Interviewer: The target is ribosomal RNA small subunit methyltransferase A from bacteria, an enzyme that methylates ribosomal RNA; our chain may be one domain of it. The nanobody covers a surface where helices meet loops, and where arginines and lysines sit among greasy residues and a few acids.
Target sequence: MSTAPSTGDQPPNADDLPRAKRSLGQNFLVDPNTIRAIIGALRASPGDRVFEIGPGRGALTEEMLGQGLEVSVLEKDRVLARYLADRHPQLRVIVGDAMQFAWEGIRGDWRVIGNLPYNVASPIIWDLVARTPAARRMVFTVQKEVAQRLCAAPGSRAYGALSVWVQTFAGVHYERTLGGNVFRPRPKVDSAVVSLDPAGRSLSQAQQEALGQVLRVCFQKRRKQLGSILKSVWSPELEAWLEAQGLDRRVRPEALSPEAFLELARLVGGKI
Starting nanobody sequence: EVQLVESGGGLVQAGGSLRLSCVASGIDIEDDELAWYRQPPGNERDWVATISPSGTQYADSVKGRFTVSRDNAKNTLYLQMNSLEPEDTATYYCWDDRLMIWGQGTLVTVSS

Folding the sequences together gives this model.
Amino acid sequence: MSTAPSTGDQPPNADDLPRAKRSLGQNFLVDPNTIRAIIGALRASPGDRVFEIGPGRGALTEEMLGQGLEVSVLEKDRVLARYLADRHPQLRVIVGDAMQFAWEGIRGDWRVIGNLPYNVASPIIWDLVARTPAARRMVFTVQKEVAQRLCAAPGSRAYGALSVWVQTFAGVHYERTLGGNVFRPRPKVDSAVVSLDPAGRSLSQAQQEALGQVLRVCFQKRRKQLGSILKSVWSPELEAWLEAQGLDRRVRPEALSPEAFLELARLVGGKI
Amino acid sequence: EVQLVESGGGLVQAGGSLRLSCVASGIDIEDDELAWYRQPPGNERDWVATISPSGTQYADSVKGRFTVSRDNAKNTLYLQMNSLEPEDTATYYCWDDRLMIWGQGTLVTVSS
Repeated sequence: MSTAPSTGDQPPNADDLPRAKRSLGQNFLVDPNTIRAIIGALRASPGDRVFEIGPGRGALTEEMLGQGLEVSVLEKDRVLARYLADRHPQLRVIVGDAMQFAWEGIRGDWRVIGNLPYNVASPIIWDLVARTPAARRMVFTVQKEVAQRLCAAPGSRAYGALSVWVQTFAGVHYERTLGGNVFRPRPKVDSAVVSLDPAGRSLSQAQQEALGQVLRVCFQKRRKQLGSILKSVWSPELEAWLEAQGLDRRVRPEALSPEAFLELARLVGGKI
Repeated sequence: EVQLVESGGGLVQAGGSLRLSCVASGIDIEDDELAWYRQPPGNERDWVATISPSGTQYADSVKGRFTVSRDNAKNTLYLQMNSLEPEDTATYYCWDDRLMIWGQGTLVTVSS
């Protein structure tokens, strides 16, 4: 909360805080202006419910509580979880792994926020967006390269399976770049803040499996044409679908929009 | 058909060594960011090591003892684990970040 050097009661010094645990990929936010900017991207009002992934030492947590938000946190590190629970009695603390969490329980008017451990950010976001179609808004800090993949448009260098998957479920916006000096320990690469606006799209398990299969097949090698990739399942229907869009079998997967991939998965899903 | 398959796990005494392999099929892992994770019994999955074109990174708990490497000709990711400790007991998984795919895991048990 307050870090101002003041007379009277002194805040606990840094030696009282839990240490970063590199096996969990933790880089703790320490810059107050950055903390406020990240929280500002939630567009939340007092009383709004926020689910925080990986609160660490509570930098975002404490600021959100001070703004009157109703915060629940998911923390994998049991030492950090106990520390936060002891420090903030009003905080709901769940000990658990974001890569294996039952995200379907996040419903309705929740917002999601996280300074995600960089080594697990991609798998967490992949899983989360498909399973929380009703979330109101999400804000994440991730490695800059991951942010670029999340936000990438068709045809761009960073466009791939993660881009298509996430954009199927949400609008994605690049909010800002963060230098390493706003973290302790300092990460080796720049970070970025991204926001997601869920579209409310639900796909059945079968639809999700079909989309995932198509993305893996289509993006497995660079510079291949769709006709070559899908030769064994090519059909007049697929050809006609491409022609309606001014395309043909020579199109490369990188040129297809997320909506095009969803329809492609319908046309060829289960056959590849 | 697109899959990652780990092997090389087993029972080993503390101080011993193992080499894990992760063979990719149906995909080409050249230039991908690849990683090893582990899940101790009854616990959550932890990151272990990453290899990408820009280099390697390791969790502090394994730095100096584990080495991640790849052989593009064999389409295989490796984890060399030396000086094993009972705390290294876990199921080890490989991960391809470009295609967002997990392997099925291989169990390593380190006995005291």
How does the nanobody sit on that surface?

Designer: Numbering simply runs along each chain. CDR3 lies against target residues Ser122, Pro123, Trp126, Arg149, Arg216, Phe219 and Gln220. CDR1 reaches target Gln220 and Lys221, while framework residues such as Tyr37 and Asp46 meet target Met99, Asn119 and Lys76. Both the structures and the outcomes we discuss are computer predictions of the interface, not measurements.

Interviewer: The first candidate carries G26R/D31W/L99N, two changes in CDR1 and one in CDR3. How does it fare?

Designer: It ranks far lower than the parent sequence, which stays in place. The model no longer places this binder with confidence, so the new contacts can't be read. Before the change, Leu99 rests on target Arg216, Phe219 and Gln220, Gly26 only grazes Gln220, and Asp31 has no steady contact. Polar Asn99 probably suits that greasy contact less well, but three mutations arrive together and none can be singled out.

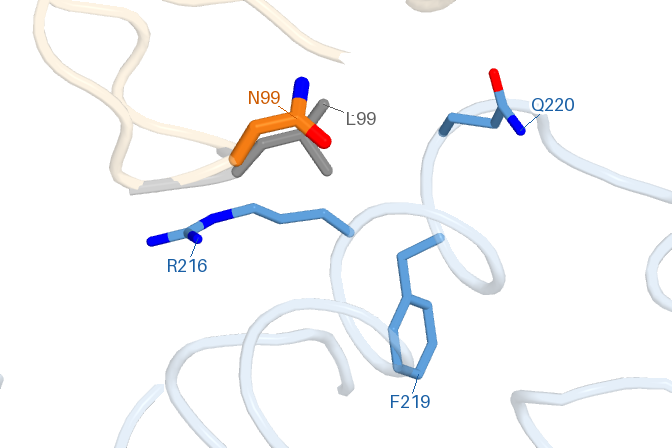
L99N, with the old side chain in gray, the new one in orange and target residues Arg216, Phe219 and Gln220 in blue. Dashes in these pictures mark polar contacts in a single prediction; some don't hold up in repeat predictions, and the text doesn't count them.

Interviewer: Next is D97P alone, in CDR3. What happens?

Designer: This one is a far poorer predicted binder, and the parent sequence is kept. The nanobody's Asp97 hydrogen-bonds to target Ser122 and forms a salt bridge with target Arg149, which its backbone also contacts. Proline has no charge to offer Arg149, a likely reason the predicted placement becomes unreliable.

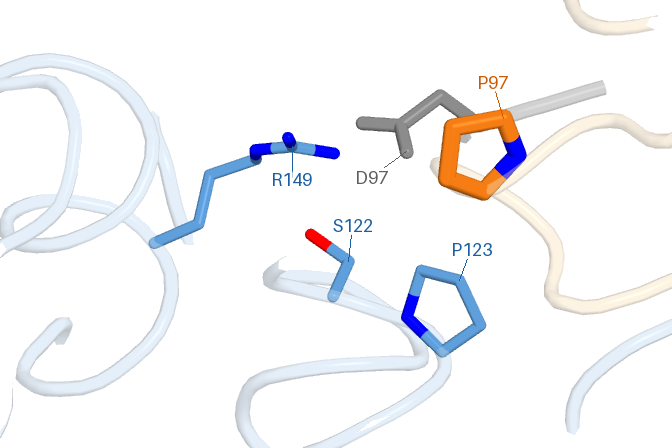
D97P, beside target residues Ser122, Pro123 and Arg149.

Interviewer: W95L also falls in CDR3, where Trp95 lies against target Pro123. Does the smaller side chain matter?

Designer: It ranks far higher, so Leu95 enters the parent sequence. The contacts don't explain why: Leu95 touches Pro123 only lightly, and Asp28 and Arg98 lose some packing against target Lys221 and Gln220. What the prediction shows is that a large aromatic isn't needed here.

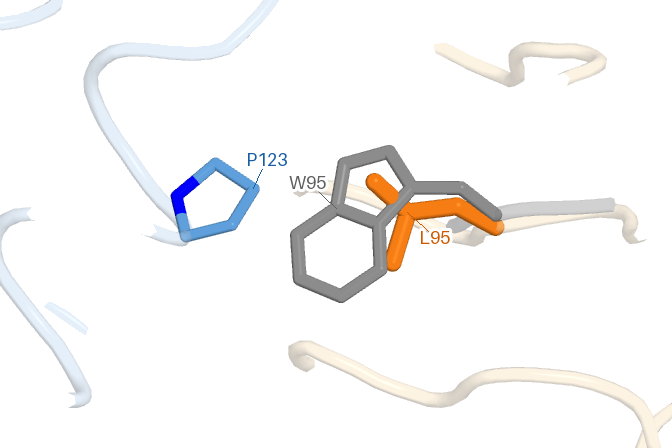
W95L, next to target residue Pro123.

Interviewer: On that new parent, L99E puts an acid at position 99. The result?

Designer: Far poorer as a predicted binder, so Leu99 stays. Leucine packs against target Arg216, Phe219 and Gln220; with glutamate, the binder has no trustworthy predicted placement. A charged side chain probably fits poorly where a greasy one was packed, even with an arginine nearby.

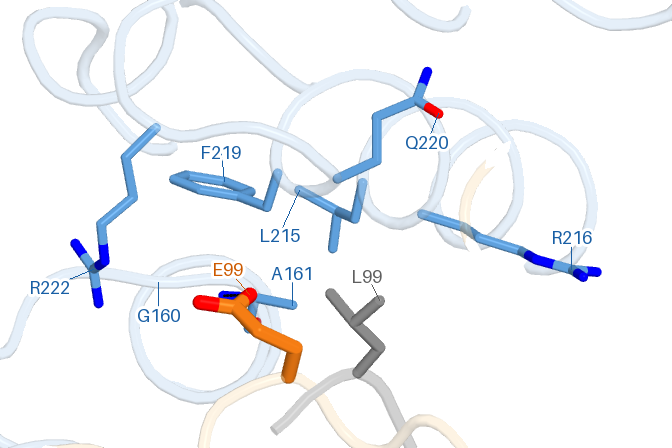
L99E, with target residues including Arg216, Phe219 and Gln220.

Interviewer: T56G moves to CDR2. What does removing that side chain do?

Designer: Almost nothing: the candidate ranks level with the parent sequence, which is retained. Neither Thr56 nor Gly56 has a steady target contact, which fits the flat result. Small contact shifts elsewhere, such as Asp28 settling against target Lys221, bring no clear predicted gain.

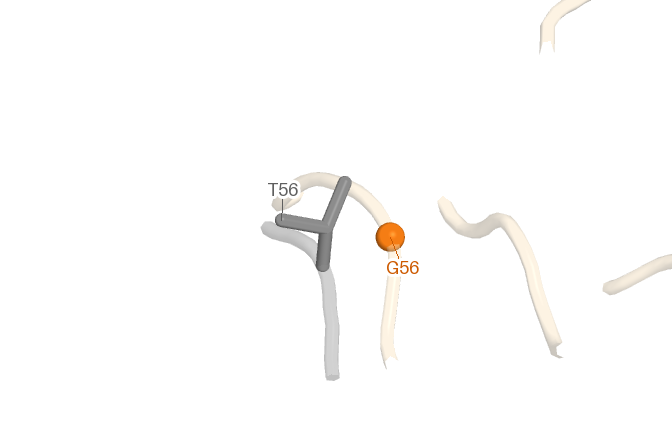
T56G in CDR2, where no target residue is close enough to be drawn.

Interviewer: Now a triple, I27N/D28E/S54R, with two changes in CDR1 and one in CDR2. Where does it land?

Designer: It is a better predicted binder, and all three mutations are carried forward. Glu28 packs against target Lys221 and forms a salt bridge with it, where Asp28 made only light contact. Asn27 touches target Gln220 less than Ile27 did, and Arg54 just reaches target Gln143. The longer acid may help by reaching the lysine, but the prediction doesn't separate the three.

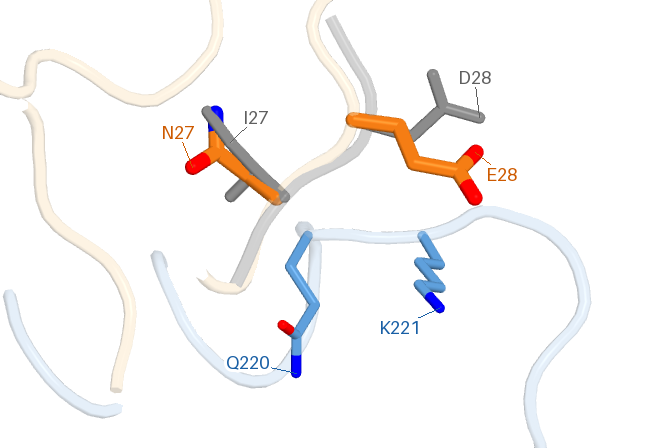
D28E and I27N, near target residues Gln220 and Lys221.

Interviewer: G26R returns to CDR1, this time by itself. How does it compare?

Designer: It ranks lower, so Gly26 remains. Glycine and arginine both make only slight contact with target Gln220, so the local contacts don't account for the drop. Elsewhere, the nanobody's Glu44 and Trp47 lose packing against target Gly96 and Leu24.

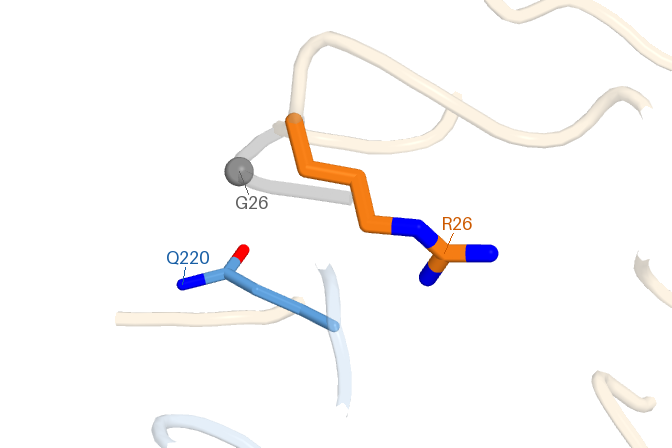
G26R, beside target residue Gln220.

Interviewer: R98Y swaps a charged CDR3 side chain for an aromatic one. And the outcome?

Designer: A far poorer predicted binder; Arg98 is kept. The arginine side chain hydrogen-bonds to the backbone of target Phe219 and Gln220. Tyr98 packs against Phe219 instead, and those hydrogen bonds disappear. Aromatic packing probably doesn't make up for them.

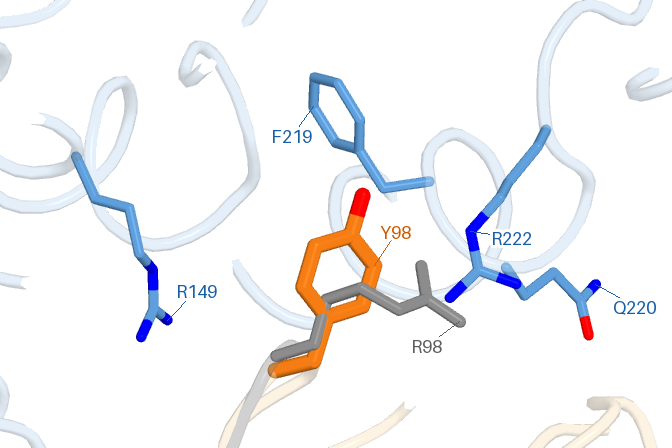
R98Y, with target residues Arg149, Phe219, Gln220 and Arg222.

Interviewer: L99F keeps position 99 greasy but makes it bulkier. Does that work?

Designer: No, it ranks far lower, and Leu99 stays. Phe99 packs against target Leu215, Arg216 and Phe219 but no longer against Gln220. The nanobody's Asp97 also loses its backbone hydrogen bond to target Arg149, and Glu28 its packing on Lys221. The larger ring may disturb its neighbours, so being hydrophobic doesn't seem to be enough.

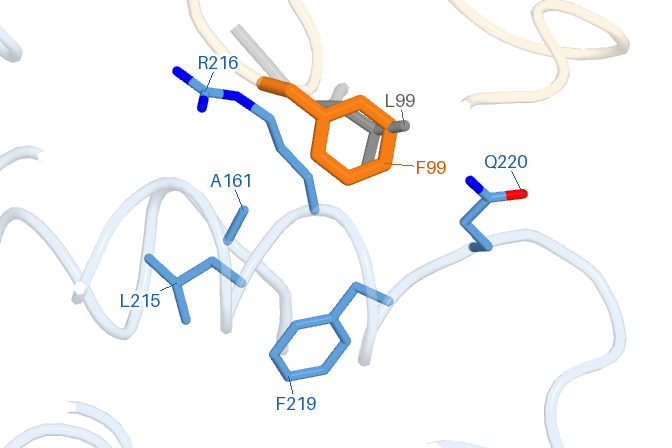
L99F, facing target residues Ala161, Leu215, Arg216, Phe219 and Gln220.

Interviewer: T50Q lengthens a CDR2 side chain near target Asn119. Any effect?

Designer: It ranks about the same, so the parent sequence is unchanged. Thr50 and Gln50 both brush Asn119 without settling on it. The extra length and polarity find no new partner, in keeping with a neutral result.

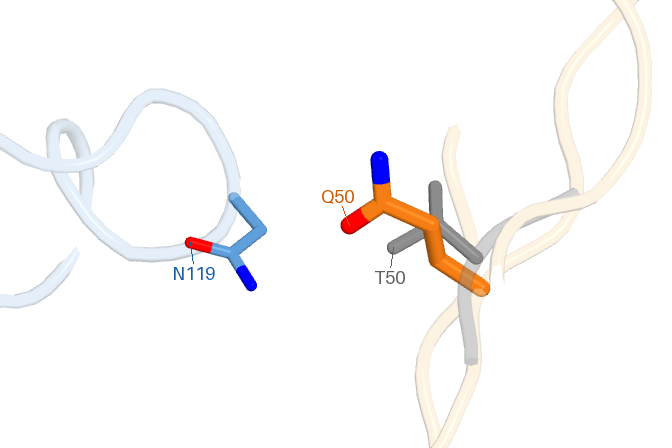
T50Q, near target residue Asn119.

Interviewer: A59H/L95K/L99F combines one CDR2 change with two in CDR3. What comes of it?

Designer: It is a far poorer predicted binder, with no dependable placement, and nothing is carried forward. Ala59 and Leu95 had only light contacts, with target Ser23 and Pro123, while Leu99 was well packed. L99F is already far worse alone on this parent, so it may account for the fall; A59H and L95K can't be judged here.

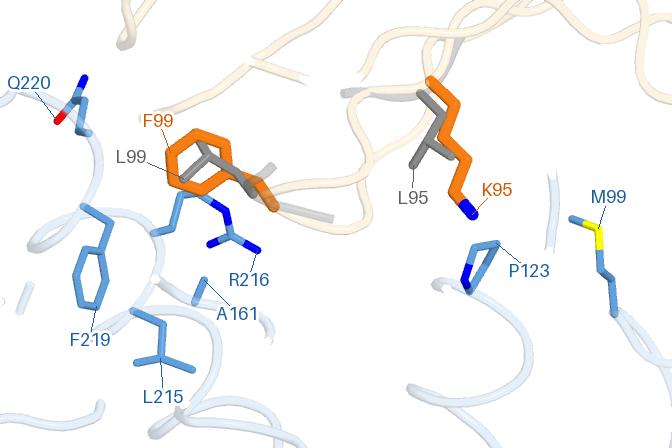
L99F and L95K, with target residues including Pro123, Arg216, Phe219 and Gln220.

Interviewer: E28I/D97L/R98G removes three charged side chains, one in CDR1 and two in CDR3. How does that rank?

Designer: Far lower, and the parent sequence stands. Ile28 has no steady contact where Glu28 held target Lys221. Leu97 packs on target Pro123 but gives up the links to Ser122 and Arg149, and Gly98 loses arginine's hydrogen bonds. A new salt bridge from the nanobody's Glu33 to Arg149 doesn't rescue it. Lost polar and charged contacts are the likely cause, though their shares are unknown.

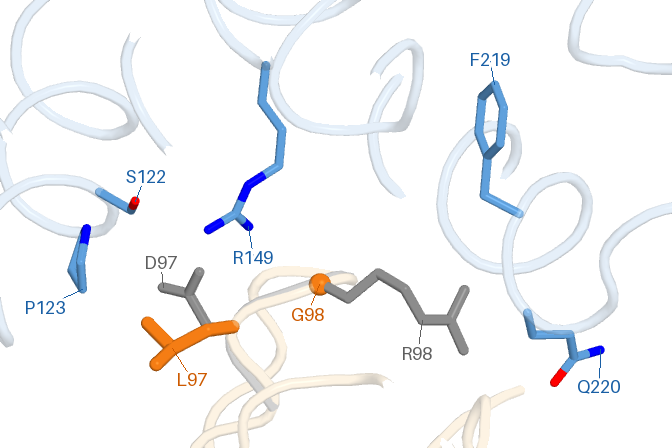
D97L and R98G, beside target residues Ser122, Pro123, Arg149, Phe219 and Gln220.

Interviewer: N27I/E28D/M100Q restores two original CDR1 residues and makes Met100 in CDR3 polar. The verdict?

Designer: A far poorer predicted binder, so all three changes are dropped. Ile27 regains its packing on target Gln220, but Asp28 loses the Lys221 contact. Gln100 still meets target Ser122, Pro123 and Trp126, and keeps its backbone hydrogen bond to Arg216. A polar side chain may suit Trp126 less well than methionine, but M100Q isn't isolated.

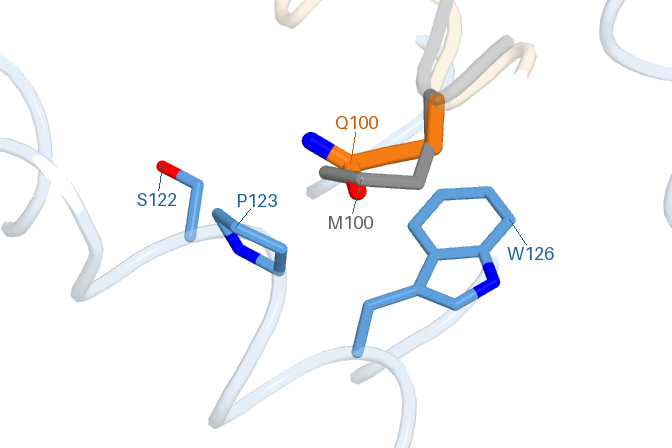
M100Q, against target residues Ser122, Pro123 and Trp126.

Interviewer: E28R/A59S/R98E reverses charge in CDR1 and CDR3 and adds a small CDR2 change. What does it do?

Designer: It ranks lower, and the parent sequence is kept. Arg28 only skims target Lys221, a like charge, where Glu28 formed a salt bridge. Glu98 loses the hydrogen bonds to Phe219 and Gln220, lightly touching Arg149 and Ala161 instead. Ser59 meets Ser23 much as alanine did. The two charge reversals are the likelier causes, but the prediction can't divide the blame.

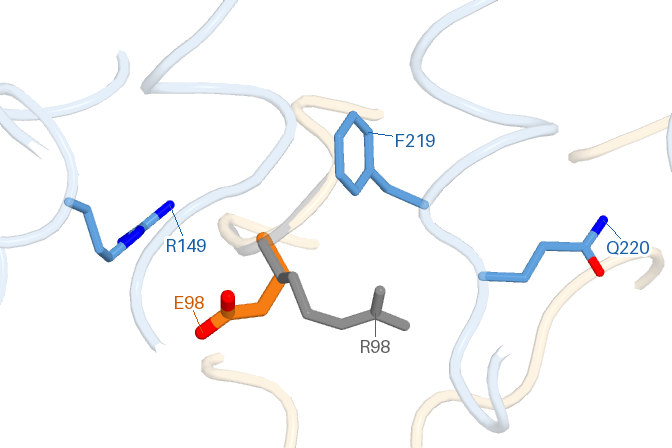
R98E, near target residues Arg149, Phe219 and Gln220.

Interviewer: I101L is a subtle CDR3 change, one greasy side chain for another of equal size. Does it register?

Designer: It does: this is a better predicted binder, and Leu101 joins the parent sequence. Both residues pack against target Arg216, so the direct contact barely explains the gain. Nearby, Leu99 regains a backbone hydrogen bond to Arg216 and Asn27 packs on Gln220. The leucine shape may simply suit the loop better.

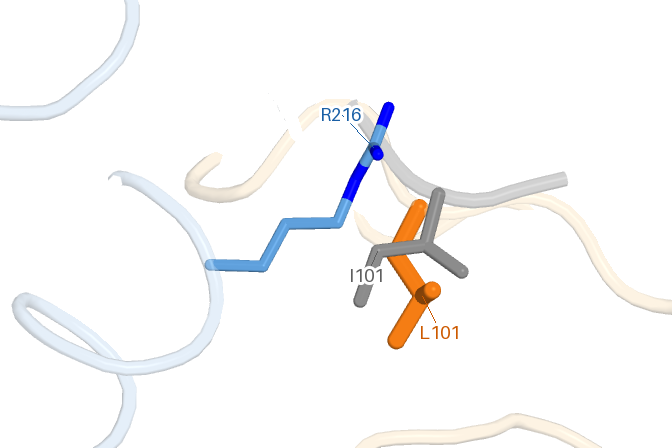
I101L, beside target residue Arg216.

Interviewer: L99K tries a positive charge at position 99. How does it do?

Designer: It ranks far lower, and Leu99 stays once more. The leucine packs on target Arg216, Phe219 and Gln220; with lysine, the predicted placement can't be trusted. Swapping a greasy side chain for a positive one near Arg216 and Lys221 probably invites repulsion.

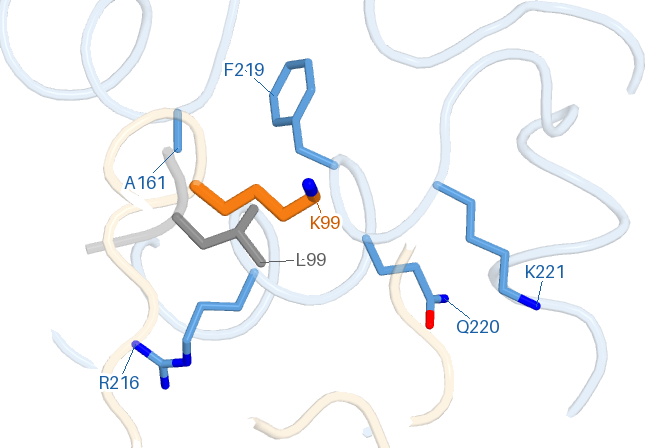
L99K, with target residues Ala161, Arg216, Phe219, Gln220 and Lys221.

Interviewer: So which sequence stands as the overall best?

Designer: The parent with W95L, I27N/D28E/S54R and I101L, which ranks far higher than the starting design.
Final nanobody sequence: EVQLVESGGGLVQAGGSLRLSCVASGNEIEDDELAWYRQPPGNERDWVATISPRGTQYADSVKGRFTVSRDNAKNTLYLQMNSLEPEDTATYYCLDDRLMLWGQGTLVTVSS
In its predicted complex, Arg54 now forms a salt bridge with target Glu145, and Glu28 packs on Lys221.

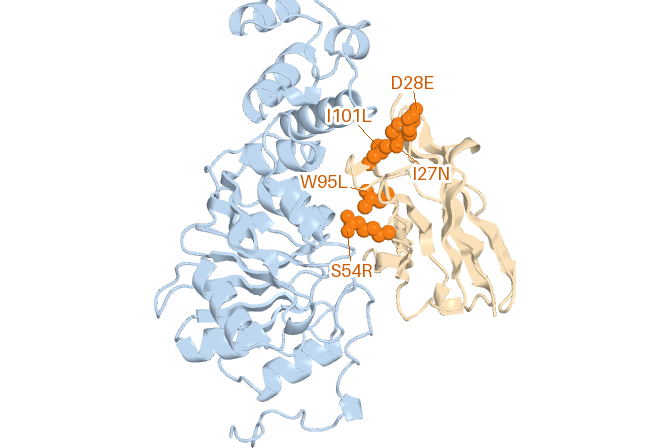
The whole final complex, with the target pale blue, the binder pale orange and the side chains that differ from the start shown as orange spheres.

Interviewer: What does this target want from a binder?

Designer: The predictions favor a CDR3 that combines one snug greasy contact with well-placed charges. Position 99 wants leucine, against Arg216, Phe219 and Gln220: glutamate, phenylalanine and lysine each fail alone, and asparagine fails in a group. Position 97 favors aspartate, facing Ser122 and Arg149; avoid proline, and be wary of leucine, tested only in company. Position 98 favors arginine for its hydrogen bonds to the target backbone. Tyrosine is far worse there, while glycine and glutamate appear only in losing combinations.

At 95, leucine is preferred to tryptophan, and at 101, leucine to isoleucine, for reasons the contacts leave open. Methionine at 100 looks worth keeping, though glutamine was never tried alone. In CDR1, keep Gly26, and favor an acid at 28 to meet Lys221; glutamate looks promising, but its gain came alongside I27N and S54R. CDR2 positions 50 and 56 tolerate the changes tried, so they offer freedom rather than predicted gains. Framework residues Tyr37 and Asp46 also hold contacts, with Asn119 and Lys76, but no mutation tests them.